Interviewer: The target is an XRE family transcriptional regulator, or possibly one domain of it: MLNQALKLTRQFHRMSQAALAEKLSISKSYLSELESGKKIPTIDILERYSATFKVPTSSFLIFSENIATGETAFKPAKKALRIMEWIAESADEEN

The starting design is an antibody Fv: VH: QVQLVQSGAEVKKPGSSVKVSCKASGGTSIYHLFSWVRQAPGQGLEYLGYIVLLFGHTRYNQKFKGRVTITADKSTSTAYMELSSLRSEDTAVYYCARSEVDDYYVYPFAYWGQGTMVTVSS VL: DVVMTQSPLSLPVTLGQPASISCRSSQSLLKSNGETDLYWFQQRPGQSPRRLIYKVSNRDSGVPDRFSGSGSGTDFTLKISRVEAEDVGVYYCMQLTHWPFTFGQGTKLEIK

In silico complex, binder last:
Amino acid sequence: MLNQALKLTRQFHRMSQAALAEKLSISKSYLSELESGKKIPTIDILERYSATFKVPTSSFLIFSENIATGETAFKPAKKALRIMEWIAESADEEN
Amino acid sequence: QVQLVQSGAEVKKPGSSVKVSCKASGGTSIYHLFSWVRQAPGQGLEYLGYIVLLFGHTRYNQKFKGRVTITADKSTSTAYMELSSLRSEDTAVYYCARSEVDDYYVYPFAYWGQGTMVTVSS
Amino acid sequence: DVVMTQSPLSLPVTLGQPASISCRSSQSLLKSNGETDLYWFQQRPGQSPRRLIYKVSNRDSGVPDRFSGSGSGTDFTLKISRVEAEDVGVYYCMQLTHWPFTFGQGTKLEIK
Repeated sequence: MLNQALKLTRQFHRMSQAALAEKLSISKSYLSELESGKKIPTIDILERYSATFKVPTSSFLIFSENIATGETAFKPAKKALRIMEWIAESADEEN
Repeated sequence: QVQLVQSGAEVKKPGSSVKVSCKASGGTSIYHLFSWVRQAPGQGLEYLGYIVLLFGHTRYNQKFKGRVTITADKSTSTAYMELSSLRSEDTAVYYCARSEVDDYYVYPFAYWGQGTMVTVSS
Repeated sequence: DVVMTQSPLSLPVTLGQPASISCRSSQSLLKSNGETDLYWFQQRPGQSPRRLIYKVSNRDSGVPDRFSGSGSGTDFTLKISRVEAEDVGVYYCMQLTHWPFTFGQGTKLEIK
């Protein structure tokens, strides 16, 4: 869930993995692992996404059930992912 | 049951701006697409743009050339549409509409607000 | 912009008789994923629009089965098998395949 939201956020902003990794001060391979779900981002990494894209960190936390803070995890937001996928699909149909 | 309640009618002078609100109640709206559509008196429907509340992501119809701004307040489940540099041809009823989503698909325009009449006259 | 052309623009119908509304797009509405984002809306007098049909032929919840949609590519049709008094209003097709999203001009259905 969270990995898909991170990938879609990058794609909405028309950024390559390399470009975003540079802005986040992380390796491209680490970013690829975040987007594939092989690795779970820390709160610090989510705050860097938040600063880069001007989106509150709380918007990303909705997609994660396991936050390292020990607080109540937000349920995965399947509905939000479906909206983001729909928008991405509509944006790709330009002639 | 979801209800979309819009702000009241407005009378504006040319060159000014108007901001219309659309508050969703009866469910969680932060996961949804909010669209703005207008209808001039006796005319058809025209799409202005949308916002996804959770990310603040917007897309605007270029016909309006940056005169339209769509914003949101996630804490109140409220979307806003502001139209600047008003002209007499902007006189219309302005509607908001919200999506519905299931596990597989997004369904835009599932719920509609009551409309907000904006009259631009000198 | 994709132009959506409806025919007829005015449709007087005898109560209980069928009605048919045509919608044609200036470009194909078929997406690369095989879906076609063509929607139909009803606007009763003095009311907000209401979605009737999504993705060409799928009837929305609470829409009577006398309403049906069909078509592909650039040519689409909304049919009402037996018009009732409550069906009076303006019907719009809308495409969501191409940005910006665009509506047809509307078809005004009246009981004669």

How does it sit on the target?

Designer: Every structure and binding effect discussed here is computed rather than measured. Numbering runs sequentially along each chain, without an antibody scheme. The Fv lies against a largely helical, hydrophobic surface. Its heavy-chain CDR-H2 loop meets target residues including F60, F63, M84 and I87, while CDR-H1 reaches I62, K79 and A80. CDR-H3 covers target R82 and I83, and shares target W86 with light-chain CDR-L3.

Interviewer: The first mutation is heavy-chain H57F, in CDR-H2, where the histidine rests against target I87. What happens?

Designer: Predicted affinity increases, and this design becomes the current lead. The phenylalanine leaves target I87 for T9, F12, H13 and V55. A larger, nonpolar ring probably suits that partly aromatic patch better than histidine does.

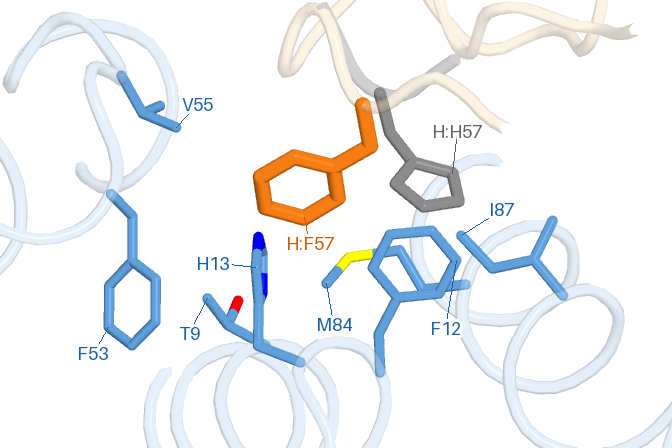
Heavy-chain H57F, with the old side chain gray, the new one orange, and target residues including F12, H13 and I87 blue. Each close-up shows one of several predicted models, with close polar atoms joined by dashes; the text follows the consensus of the predictions, so the two can differ.

Interviewer: What about heavy-chain P108L, at a CDR-H3 proline that touches target W86?

Designer: The calculation favors it, so it joins the current lead. Leucine still touches target W86, while heavy-chain Y31 gains target A77 and a backbone hydrogen bond with A80. Heavy-chain V52 trades target I83 and I87 for M84, and heavy-chain L33 loses target W86. The benefit may come from this wider rearrangement.

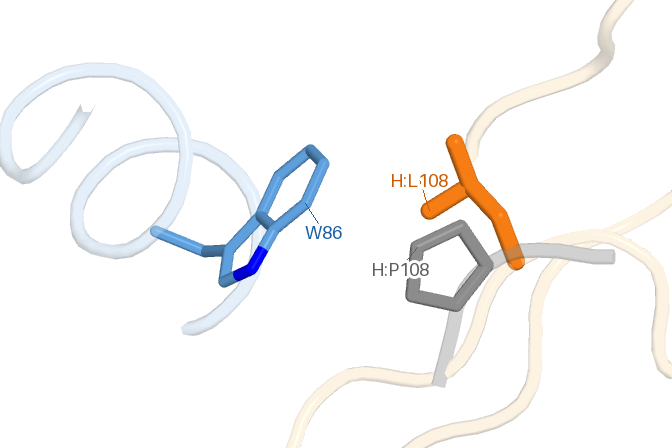
Heavy-chain P108L beside target W86.

Interviewer: Heavy-chain F55, in CDR-H2, nestles against target F60, F63 and M84. How does F55W fare?

Designer: Predicted affinity decreases sharply, so phenylalanine stays. Tryptophan keeps target F63 and M84 but exchanges F60 for V55 and A80, and heavy-chain Y31 loses its new contacts. The bulkier ring probably cannot fit without disturbing its neighbors.

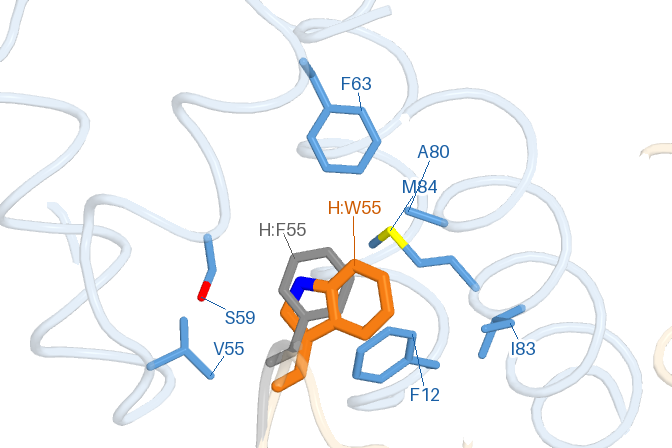
Heavy-chain F55W with target V55, F63, A80 and M84.

Interviewer: The next design combines heavy-chain L54I and Y104D with light-chain T97S. What do those positions do?

Designer: Heavy-chain L54, in CDR-H2, contacts target S59 and F63, and heavy-chain Y104, in CDR-H3, grazes target R82. Light-chain T97, in CDR-L3, shares a backbone hydrogen bond with target A91. The combination is favored by the calculation, and all three mutations carry forward. Isoleucine keeps a backbone hydrogen bond to target S59 and lies against I62 and F63. Aspartate bonds through its backbone to target R82, while serine loses the bond to target A91 and only skims S90. No single mutation can take the credit.

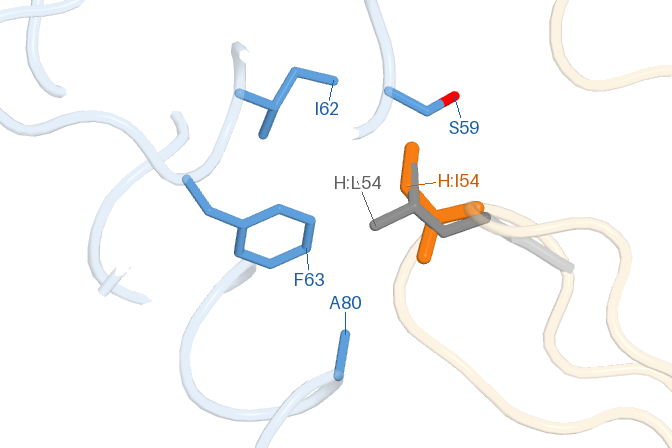
Heavy-chain L54I with target S59, I62, F63 and A80.

Interviewer: Light-chain L96, in CDR-L3, leans on target W86. What does L96M do?

Designer: Predicted affinity is about the same, and the current lead stands. Methionine meets the same tryptophan, so either hydrophobic side chain seems adequate.

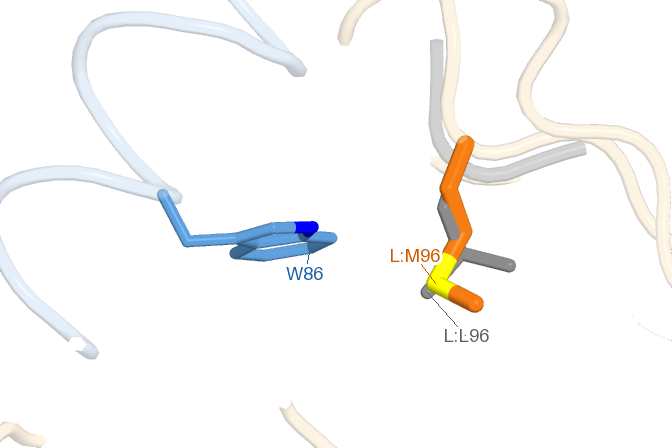
Light-chain L96M beside target W86.

Interviewer: And heavy-chain D104G, where the backbone bonds to target R82?

Designer: The calculation has no clear preference, so aspartate stays. Glycine keeps that hydrogen bond, which suggests that the negative charge adds little despite the nearby arginine.

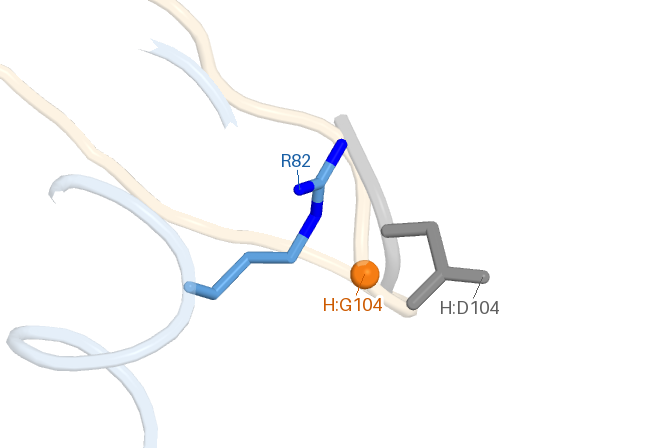
Heavy-chain D104G beside target R82.

Interviewer: Heavy-chain Y31, in CDR-H1, spans target I62, P76, A77 and A80. What comes of Y31V?

Designer: Predicted affinity decreases, and tyrosine is kept. Valine reaches only target P76 and A80, and heavy-chain F57 loses target F53. The short, branched side chain probably cannot bridge the surface that the ring covers.

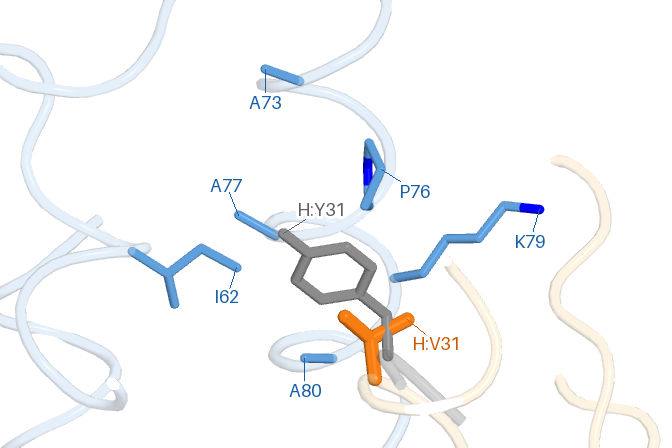
Heavy-chain Y31V with target I62, P76, A77 and A80.

Interviewer: Now heavy-chain F55W, F57T and S99M come together. What are they replacing?

Designer: Heavy-chain F55 contacts target F60, F63 and M84. Heavy-chain F57 by now sits among target T9, F12, H13, F53, V55 and M84, and heavy-chain S99, in CDR-H3, just brushes target I83. The calculation strongly disfavors this design, and it is dropped. The Fv shifts, with tryptophan leaving target F60 and F63 for F12, H13 and V55. Threonine retains only target F12 and a hydrogen bond to H13. Methionine settles against target I83 and heavy-chain R59 forms a salt bridge with target E94, but these gains apparently cannot replace the phenylalanines' packing. The individual effects cannot be separated here.

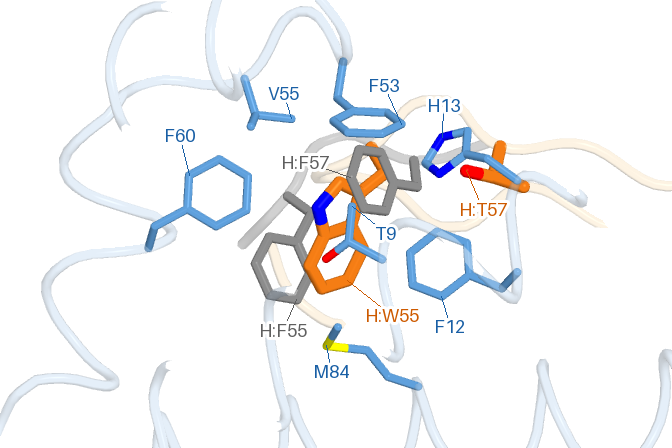
Heavy-chain F55W and F57T with target F12, H13, V55, F60 and M84.

Interviewer: Heavy-chain D104S changes the residue bonded to target R82 again. What is the result?

Designer: There is little change in predicted affinity, and none to the current lead. Serine makes the same backbone bond as aspartate and glycine, so the side chain appears unimportant among these three.

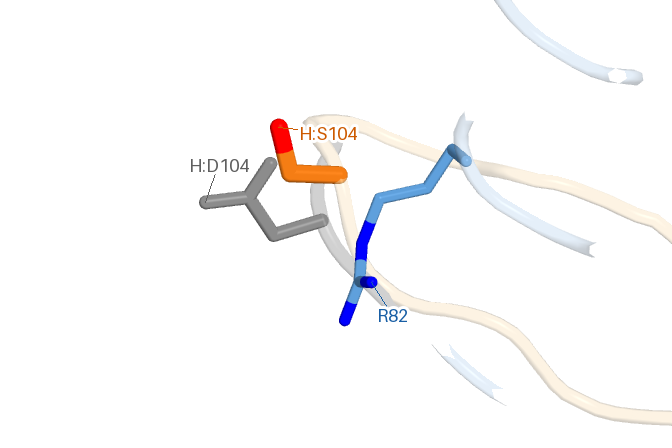
Heavy-chain D104S beside target R82.

Interviewer: Another design has heavy-chain F57N and L108F plus light-chain L96M. The original phenylalanine fills the patch around target F12, and both leucines touch target W86. How does it do?

Designer: Predicted affinity decreases greatly, and none of them is kept. Both leucine replacements still touch target W86, but asparagine holds only target F12. That lost hydrophobic packing is the likeliest cause, since light-chain L96M is neutral alone, though heavy-chain L108F could contribute.

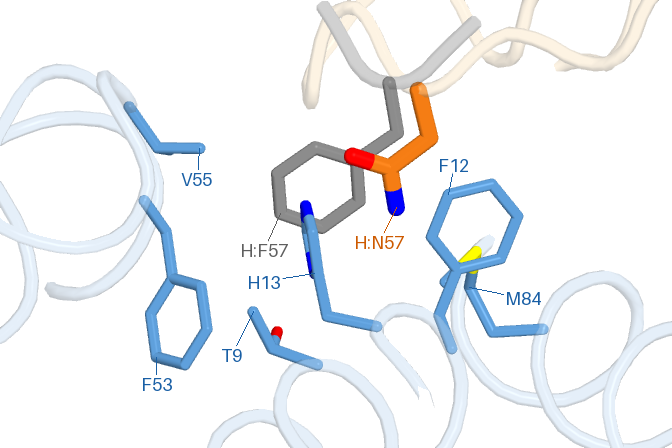
Heavy-chain F57N with target T9, F12, H13, F53, V55 and M84.

Interviewer: What if heavy-chain F57H, alone, restores histidine in place of the ring on that patch?

Designer: It is strongly disfavored by the calculation, so the current lead holds. Histidine touches only target F12 and I87. The Fv moves, and CDR-H1 gives up contacts with target I62, P76 and A77 while gaining K79. The smaller, more polar ring seems unable to anchor the same orientation.

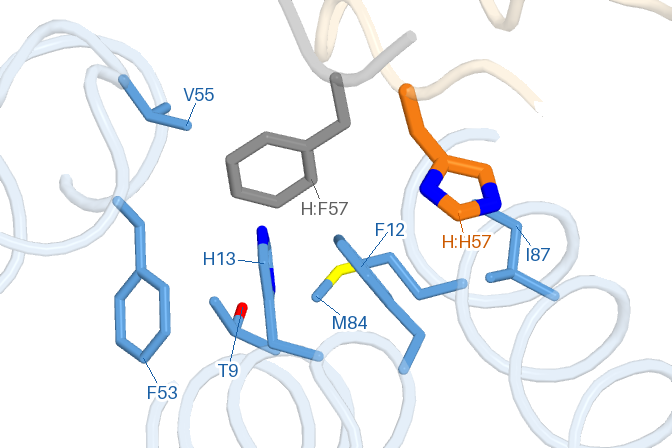
Heavy-chain F57H with target F12, H13, F53, V55 and I87.

Interviewer: Heavy-chain H32, in CDR-H1, has only glancing contact with target K79 and I83. What about H32V?

Designer: Predicted affinity decreases steeply, and histidine remains. Valine still grazes target I83. Elsewhere, heavy-chain T28, V52 and I54 lose target P76, M84 and F63 respectively, although some other contacts appear. The histidine's own contacts do not explain so large an effect; it may help shape the neighboring loops.

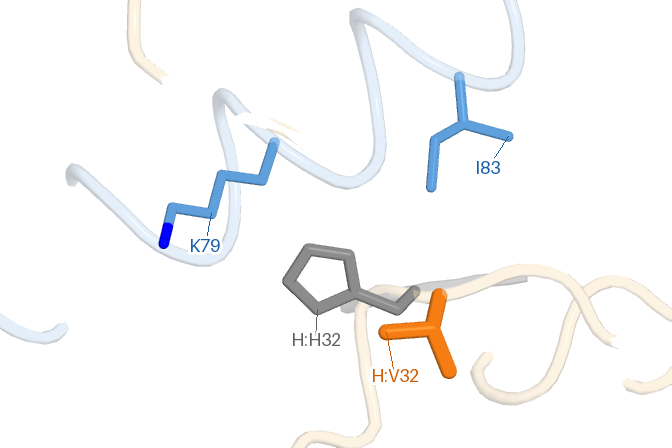
Heavy-chain H32V with target K79 and I83.

Interviewer: Heavy-chain F57V puts a small hydrophobic residue where the ring meets target F12 and its neighbors. What follows?

Designer: A large decrease in predicted affinity, so it is set aside. Valine reaches only target F12 and I87, and the Fv shifts with much the same contact changes as for histidine. Hydrophobicity alone seems insufficient.

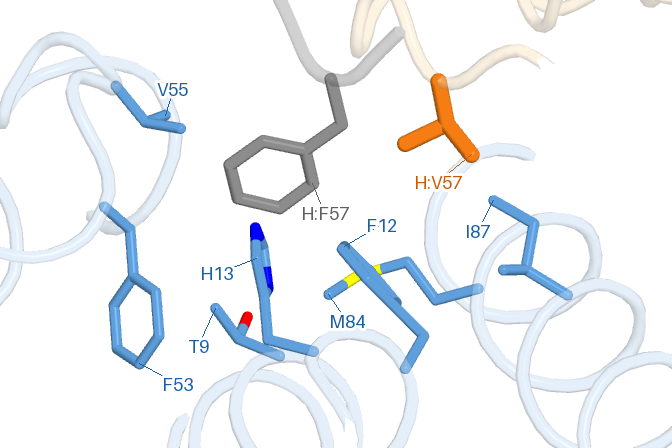
Heavy-chain F57V with target F12, H13, F53, V55 and I87.

Interviewer: Light-chain S32, in CDR-L1, has no lasting contact with the target. How does S32G compare?

Designer: It comes out roughly level in the calculation and is not adopted. Glycine also stays clear of the target. Light-chain S97 and H98 pick up target A91, with no evident benefit.

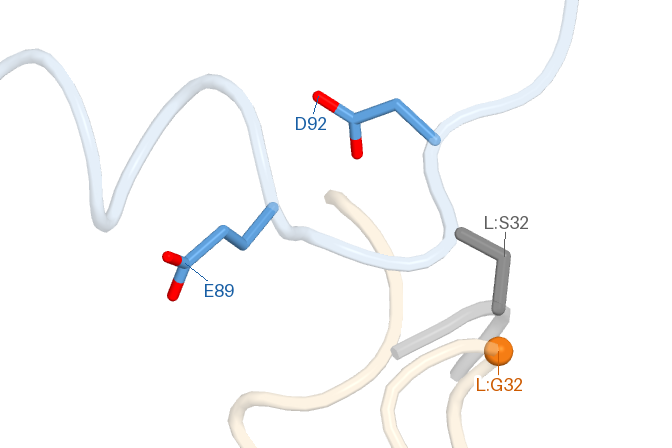
Light-chain S32G with target E89 and D92.

Interviewer: Light-chain F101, in CDR-L3, lies against target W86. What does F101I bring?

Designer: The calculation disfavors it, and phenylalanine stays. Isoleucine makes no consistent target contact, probably because it lacks the ring's reach. New hydrogen bonds elsewhere, to the backbone of target E89 and A91, apparently do not compensate.

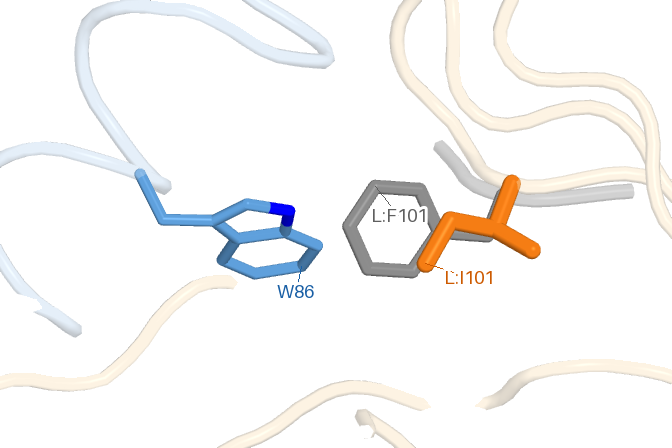
Light-chain F101I beside target W86.

Interviewer: Heavy-chain L108P returns the leucine on target W86 to proline. What happens?

Designer: Predicted affinity hardly moves, and the current lead keeps leucine. Proline also touches target W86. Leucine's earlier advantage may depend on the surrounding sequence, which has since changed, but the contacts do not settle this.

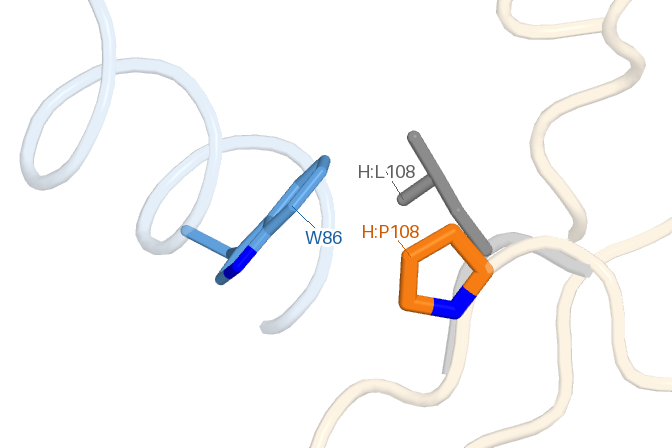
Heavy-chain L108P beside target W86.

Interviewer: And heavy-chain F57I, replacing the ring on the target F12 patch with a side chain somewhat larger than valine?

Designer: The calculation disfavors it heavily, leaving the current lead in place. Isoleucine keeps only target F12, and the Fv changes position. Together with valine and histidine, this suggests that the patch calls for a side chain that is at once large, flat and nonpolar.

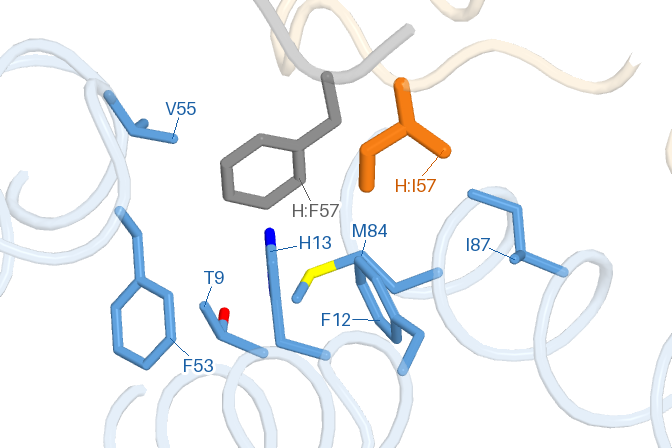
Heavy-chain F57I with target T9, F12, H13, F53 and V55.

Interviewer: Light-chain K31, in CDR-L1, skims target W86, E89 and S90. What is the effect of K31V?

Designer: Predicted affinity is essentially unchanged, so lysine is retained. Valine has no persistent target contact, which implies that those glancing touches contribute little.

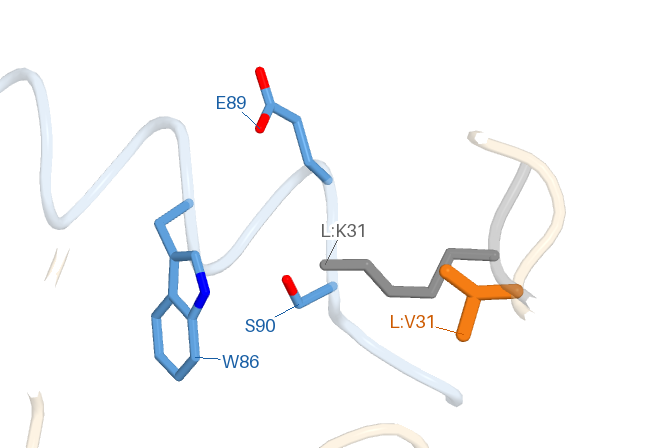
Light-chain K31V with target W86, E89 and S90.

Interviewer: Which design comes out best overall?

Designer: The one with heavy-chain L54I, H57F, Y104D and P108L and light-chain T97S. Its predicted affinity is far above the starting design's, and its interface is modelled with confidence. Its sequence is: VH: QVQLVQSGAEVKKPGSSVKVSCKASGGTSIYHLFSWVRQAPGQGLEYLGYIVLIFGFTRYNQKFKGRVTITADKSTSTAYMELSSLRSEDTAVYYCARSEVDDDYVYLFAYWGQGTMVTVSS VL: DVVMTQSPLSLPVTLGQPASISCRSSQSLLKSNGETDLYWFQQRPGQSPRRLIYKVSNRDSGVPDRFSGSGSGTDFTLKISRVEAEDVGVYYCMQLSHWPFTFGQGTKLEIK

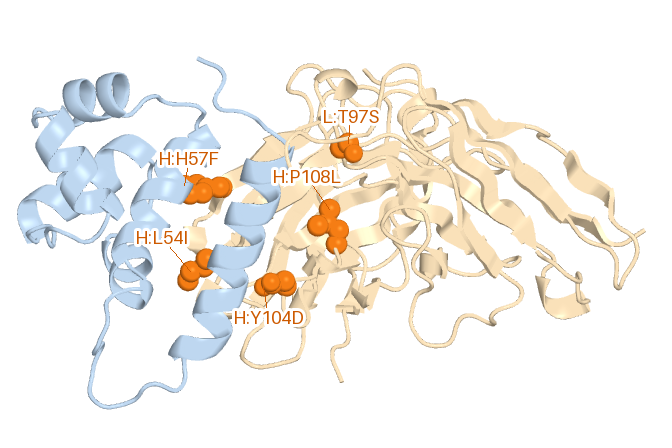
The whole final complex, with the target pale blue, the binder pale orange, and side chains that differ from the start as orange spheres.

Interviewer: What does this target want from a binder?

Designer: The predictions favor well-fitted aromatic rings across its hydrophobic helices. The clearest case is phenylalanine at heavy-chain 57, against target T9, F12, H13, F53, V55 and M84. They also favor phenylalanine at heavy-chain 55 against target F60 and F63, tyrosine at heavy-chain 31 bridging target I62 and A77, and phenylalanine at light-chain 101 against target W86. Histidine is preferred to valine at heavy-chain 32, despite its scant contact.

Other positions allow more freedom. Beside target W86, the calculation accepts leucine or methionine at light-chain 96 and, in the final sequence, leucine or proline at heavy-chain 108. Heavy-chain 104 bonds to target R82 through its backbone, so aspartate, serine and glycine all serve, and light-chain 31 and 32 tolerate the changes tried. The predictions argue against enlarging heavy-chain 55 to tryptophan, making heavy-chain 57 polar, or trading the contacting rings for short, branched side chains.